Student: How does a nanobody grip a surface where hydrophobic side chains and exposed backbone lie among charges of both signs? That is the problem at this site on Hypoxic response protein 1, from Actinomycetes.

The target is: MTAPTAEKTARDLMHSGVQCVKSTETVATAAVKMRDLDVGCMPICGPDDKLIGMLTDRDIVTECVAQGKDMTMMQAGDLAHGRPAWVKSTATKDQVLALMSEHQVRRLPVIEDGKLVGMISECDLVRGLEKDDVAKFCNAVYGV

The starting nanobody is: EVQLVESGGGLVQAGGSLRLSCVASGITVEDHFLAWYRQPPGNERDWVATIGGDQTEYADSVKGRFTVSRDNAKNTLYLQMNSLEPEDTATYYCWDQKNEIWGQGTLVTVSS

Backbone model:
């Protein structure tokens, strides 16, 4: 007789304490946050930590800078676009991987009770490897 | 301009069912986080459910009784409410999370 094996979920594997760009913050503020956190993308959040989209440094380049728009006046929420990609906090590793594949992304915001609670990456899904070696590879290749 | 128009509310007996509709214009419903909220008489708005992409999340109080769906061709969001209880009495609102736009609401009254 065996007890059910607990399956790890997105909440178990995610990186918590994720910083958002508020939708009303400027694109310039978002760029500074990306630089200071050494990341190429950040979630955009409205009130009460509600996810509205993701913002990438490429979005800033292509949608703001290349268009001659003022980074100090444009809001991050104006750059939220694309079909929503996210995962429930209760999602299994396989469900997270399937969603990453479907949306062709390597990171997904984790939502619980309608609020952003974390981010999960392909690197977070890797098991059985020494964490230090995996973290160095992921930082070098994906900028995390 | 973004507009959300709810319909389908009304009076229903406890244990009954209703389906609410939220017709959107100015957005493509498939591309947005959309939510249902409800405001019971004399109370604050409470979150009910959110749909983004093909995934949906529900408040604990409605899990198993309410189902959110979307018809992309009609640009419409639905809330199927089953096993209704008097505490489900509220004005129900559709919310576009990205633009922070509310609909005008539709009243649901559940009699005991």
């Amino acid at each position: 007789m065996t007890a059910p094996t607990a399956e790890k979920t997105a909440r178990d594997l995610m990186h918590s304490g994720v910083q958002c760009v508020k939708s009303t913050e400027t694109v310039a503020t978002a760029a500074v946050k990306m630089r200071d956190l050494d990341v190429g993308c950040m979630p955009i959040c409205g009130p009460d930590d509600k996810l509205i989209g993701m913002l990438t440094d490429r979005d800033i380049v292509t949608e703001c800078v290349a268009q001659g728009k003022d980074m100090t006046m444009m809001q991050a929420g104006d750059l939220a676009h694309g079909r929503p990609a996210w995962v429930k906090s209760t999602a299994t590793k396989d469900q997270v991987l399937a969603l990453m594949s479907e949306h062709q992304v390597r990171r997904l915001p984790v939502i619980e009770d309608g609020k952003l609670v974390g981010m999960i990456s392909e690197c977070d899904l890797v098991r059985g490897l020494e964490k230090d070696d995996v973290a160095k590879f992921c930082n070098a290749v994906y900028g995390v | 301009e973004v507009q959300l128009v709810e319909s389908g509310g009304g009076l229903v007996q406890a244990g009954g069912s209703l389906r609410l509709s939220c017709v959107a214009s100015g957005i493509t419903v498939e591309d947005h986080f959309l939510a249902w909220y409800r405001q019971p008489p004399g109370n604050e708005r409470d979150w009910v459910a959110t749909i983004g992409g093909d995934q949906t999340e529900y408040a604990d109080s409605v899990k198993g009784r309410f189902t959110v769906s979307r018809d992309n061709a009609k640009n419409t969001l639905y809330l199927q409410m089953n096993s209704l209880e008097p505490e489900d009495t509220a004005t129900y609102y559709c919310w576009d999370q990205k633009n922070e736009i509310w609909g005008q609401g539709t009243l649901v009254t559940v009699s005991s």

Tutor: Every structure and binding effect here comes from a model's assessment of the predicted interface, not from measurement. Residues are numbered sequentially along each chain, without an antibody scheme.

Student: What does F33I do in the binder's CDR1?

Tutor: Phe33 rests against the target's Leu51, Ile52, Pro84 and Trp86. With isoleucine, predicted affinity falls, and no reliable pose emerges. A branched side chain probably covers this hydrophobic patch less well than a flat ring. The starting sequence remains the working design.

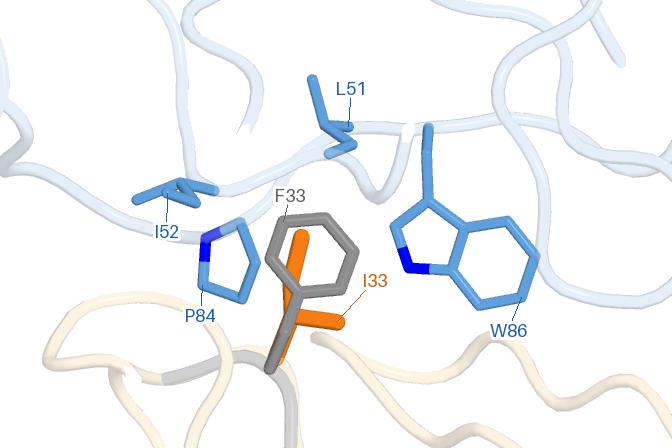
F33I is shown with the old side chain gray, the new one orange, and target Leu51, Ile52, Pro84 and Trp86 blue. The close-ups each come from a single predicted structure, whose polar contacts are dashed; some don't hold up in repeat predictions, and the text doesn't count them.

Student: And D31I, in the same loop?

Tutor: Asp31 only grazes the target's Gly82, Arg83 and Pro84. The mutation is expected to hurt badly. The model cannot place this variant confidently, but the position may need a small polar group facing water.

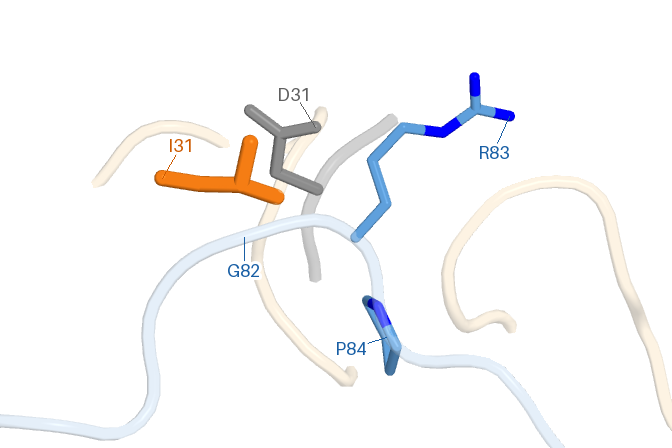
D31I appears beside target Gly82, Arg83 and Pro84.

Student: What about G52I in CDR2?

Tutor: Gly52 hydrogen-bonds through its backbone to the target's Trp86. This variant is predicted to bind far worse, with no dependable pose. Adding a side chain may hold the backbone too far away for that bond.

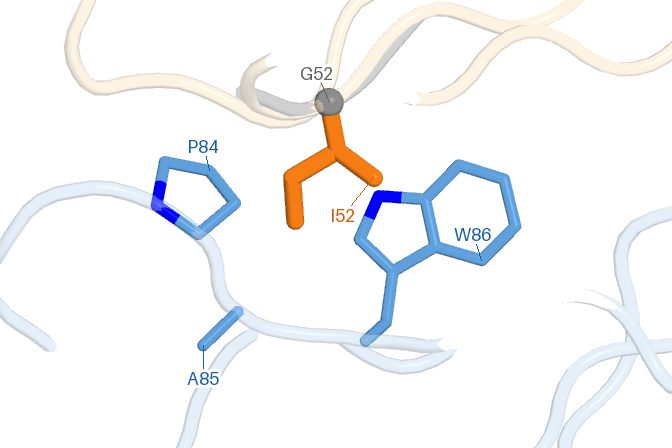
G52I is overlaid on the earlier pose, near target Pro84, Ala85 and Trp86.

Student: How does G53T fare next door?

Tutor: Gly53 brushes the target's Arg83, Pro84 and Trp86. Predicted affinity falls steeply with threonine. Its contacts are uncertain, though the turn may require a backbone shape that glycine adopts most easily.

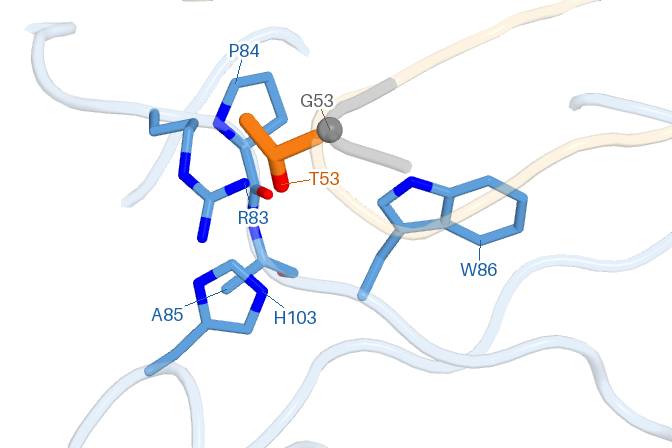
G53T is overlaid on the earlier pose, near target Arg83, Pro84 and Trp86.

Student: And G53M, with an unbranched side chain?

Tutor: It replaces the same lightly touching glycine, and by the model the variant is much less likely to bind. No trustworthy pose results. Since threonine and methionine both suffer, lack of room or backbone strain seems likelier than branching alone.

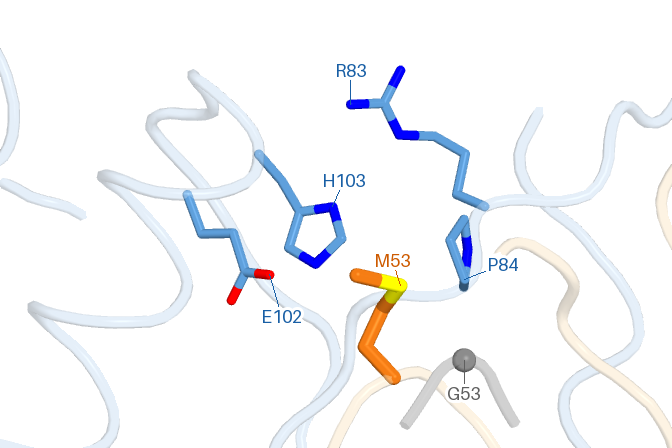
G53M appears with target Arg83, Pro84, Glu102 and His103.

Student: What happens with Q97E in CDR3?

Tutor: Gln97 lies against the target's Lys50 and hydrogen-bonds to the backbone of its Leu51. Glutamate is expected to hurt greatly, and the complex is left unresolved. An acid beside lysine looks attractive, but glutamate lacks the amide's hydrogen-bond donor, which a backbone carbonyl would need.

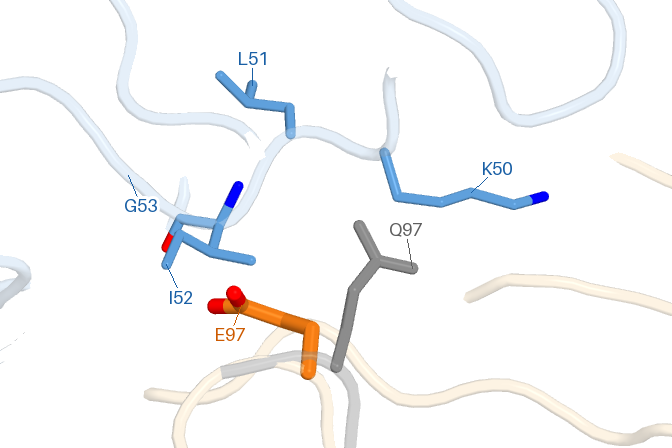
Q97E is overlaid on the earlier pose, near target Lys50, Leu51 and Ile52.

Student: Back in CDR1, what does D31N do?

Tutor: Asp31 skims the target loop from Gly82 to Pro84. Predicted affinity is about unchanged, so aspartate stays. Asn31 meets target Gly82 and hydrogen-bonds to the backbone of target Arg83, without evident benefit. Given the isoleucine result, polarity and shape probably matter more here than charge.

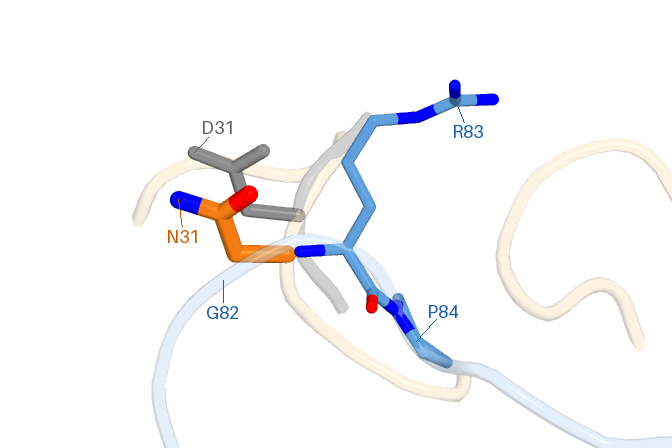
D31N appears beside target Gly82, Arg83 and Pro84.

Student: How about F33H?

Tutor: Phe33 covers the target's hydrophobic patch around Leu51 and Trp86. The histidine variant is predicted to bind much worse and has no convincing placement. A ring alone seems insufficient when it is smaller and more polar.

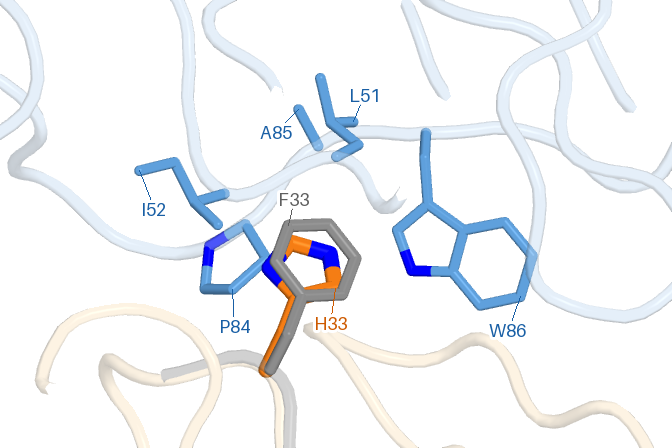
F33H is overlaid on the earlier pose, near target Leu51, Ile52, Pro84 and Trp86.

Student: What does shortening an acid with E30D do?

Tutor: Glu30, in CDR1, leans on the target's Arg83. The mutation is expected to make little difference and is not kept. Asp30 retains that contact and adds a salt bridge, while binder Gln97 gains packing against target Leu51. An exposed ion pair may barely repay the cost of displacing water.

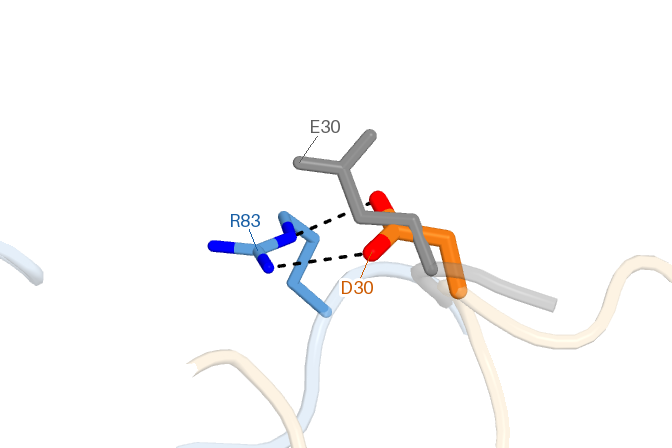
E30D appears beside target Arg83.

Student: And G52V?

Tutor: Gly52 supplies the backbone bond to target Trp86. With valine, predicted affinity falls sharply, and the binding geometry is uncertain. As with isoleucine, a branched side chain probably crowds this close approach.

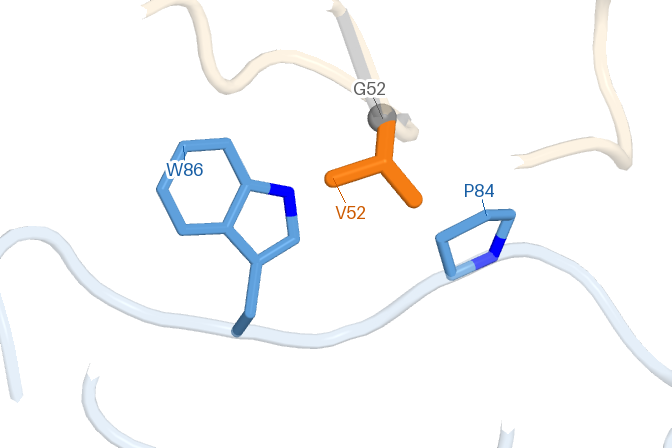
G52V is overlaid on the earlier pose, near target Pro84 and Trp86.

Student: What about E100A in CDR3?

Tutor: Glu100 touches the target's Pro47. Alanine is expected to help, and E100A enters the working design. Ala100 touches the same proline, so the contacts do not explain the gain. Removing an acid from the neighbourhood of target Asp48 might ease repulsion, but that is conjecture.

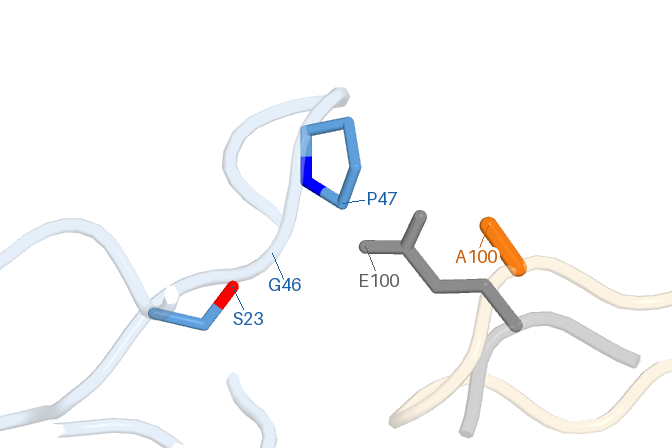
E100A appears with target Ser23, Gly46 and Pro47.

Student: On that background, what does Q97N do?

Tutor: Gln97 contacts target Lys50 and bonds to the backbone of target Leu51. Predicted affinity rises, so the working design now carries E100A+Q97N. Asn97 preserves both interactions, and the binder's framework Tyr37 regains a hydrogen bond to Lys50 seen in the starting design. The shorter amide may let the surfaces settle together better.

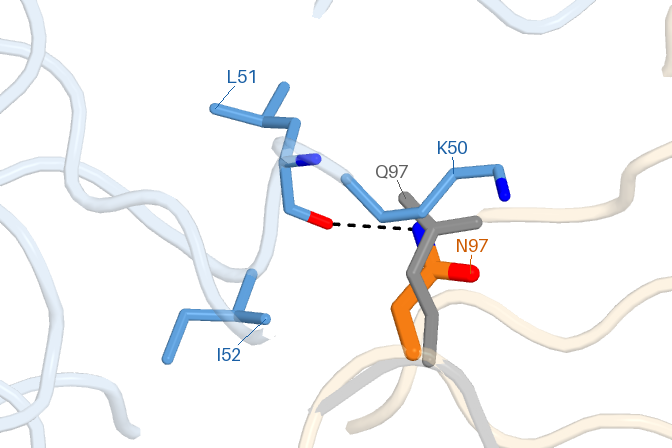
Q97N appears with target Lys50, Leu51 and Ile52.

Student: How does D54H fare in CDR2?

Tutor: Asp54 forms a salt bridge with target Arg83 but also sits near the like charge of target Glu102. By the model, this variant is far less likely to bind than the working design. His54 hydrogen-bonds to Arg83 in place of the salt bridge, and binder Lys98 loses its bond to the backbone of target Ala80. The ion pair apparently outweighs any repulsion from Glu102.

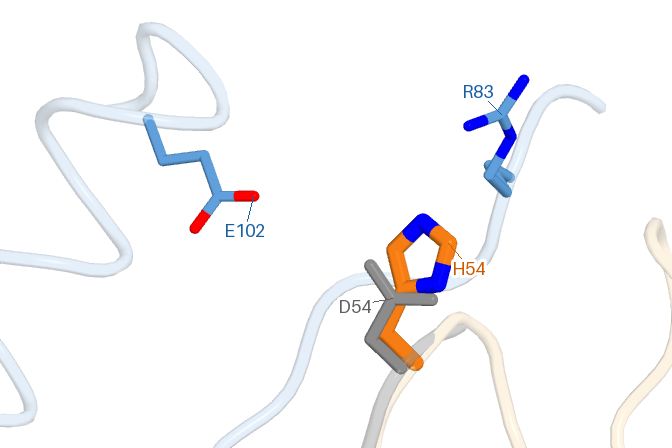
D54H appears with target Arg83 and Glu102.

Student: What happens with F33D?

Tutor: Phe33 sits against target Leu51, Ile52, Pro84 and Trp86. Aspartate is expected to hurt severely, and the model finds no credible arrangement. It presumably gives up the ring's packing while putting a charge against nonpolar surface.

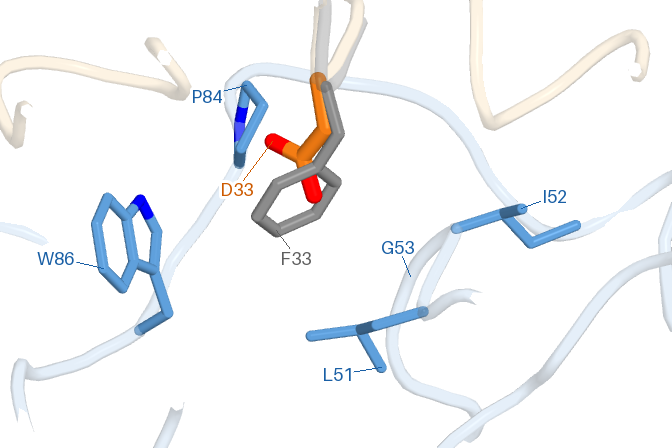
F33D is overlaid on the earlier pose, near target Leu51, Ile52, Pro84 and Trp86.

Student: And N97D?

Tutor: Asn97 lies along target Lys50 and bonds to the backbone of target Leu51. Predicted affinity falls a long way, so asparagine stays. The new contacts cannot be read reliably, but both acids fare far worse than their matching amides, suggesting a need for a neutral hydrogen-bond donor.

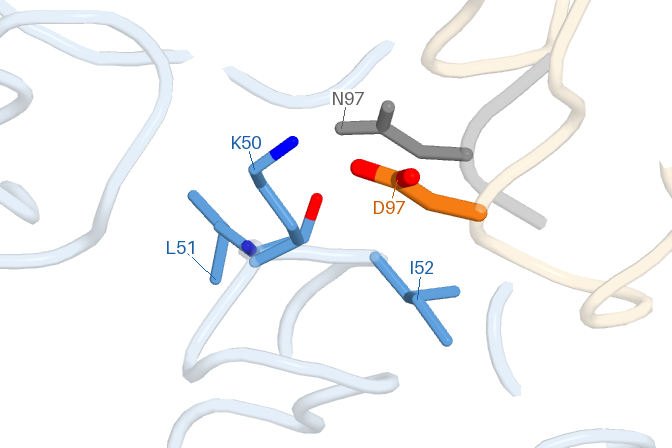
N97D appears with target Lys50, Leu51 and Ile52.

Student: What does F33Y do?

Tutor: Phe33 spans the target's Leu51, Ile52, Pro84 and Trp86. The variant is predicted to bind about equally well, and phenylalanine is retained. Tyr33 keeps that packing and adds a hydrogen bond to the backbone of target Ala85, while binder Lys98 gains packing against target Ala80. The shared six-membered ring probably does most of the work.

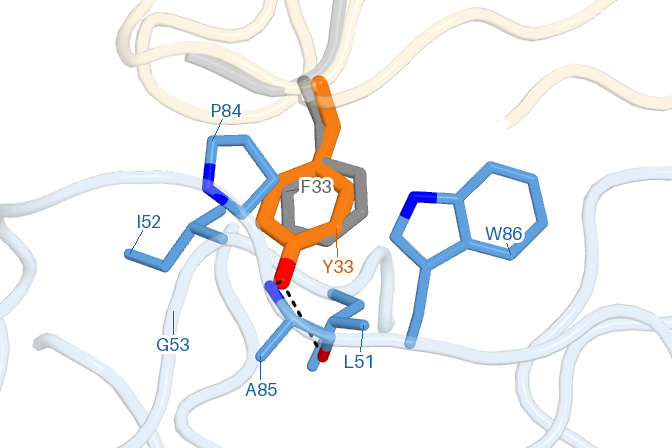
F33Y appears with target Leu51, Ile52, Pro84, Ala85 and Trp86.

Student: Which design comes out best overall?

Tutor: The one carrying Q97N+E100A. It is predicted to bind far better than the start, with moderate confidence in the modelled interface.

Its sequence is: EVQLVESGGGLVQAGGSLRLSCVASGITVEDHFLAWYRQPPGNERDWVATIGGDQTEYADSVKGRFTVSRDNAKNTLYLQMNSLEPEDTATYYCWDNKNAIWGQGTLVTVSS

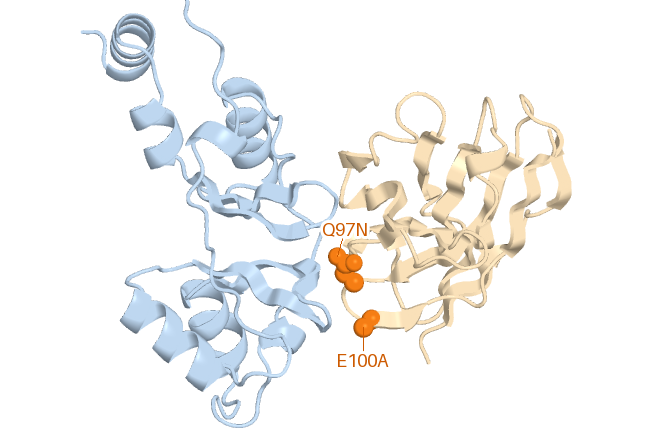
The final complex shows the target in pale blue and the binder in pale orange, with the Q97N+E100A side chains as orange spheres.

Student: So what does this target want from a binder?

Tutor: The predictions favor phenylalanine or tyrosine at binder position 33, over the target's hydrophobic patch. In CDR2 they favor glycines at 52 and 53, close to target Trp86, and aspartate at 54, paired with target Arg83. In CDR3 they favor a neutral amide at 97, preferably asparagine, for the backbone of target Leu51, and alanine over glutamate at 100.

Binder Tyr37, Trp47, Gln55, Thr56, Glu57 and Lys98 also form the modelled interface, though no variant tests them. Positions 30 and 31 tolerate conservative polar swaps, but an extra salt bridge or hydrogen bond there brings no predicted gain.

The predictions argue against replacing the ring at 33 with something smaller, adding bulk at 52 or 53, or placing isoleucine at 31 or histidine at 54. They also disfavor an acid at 97, even with a target lysine beside it.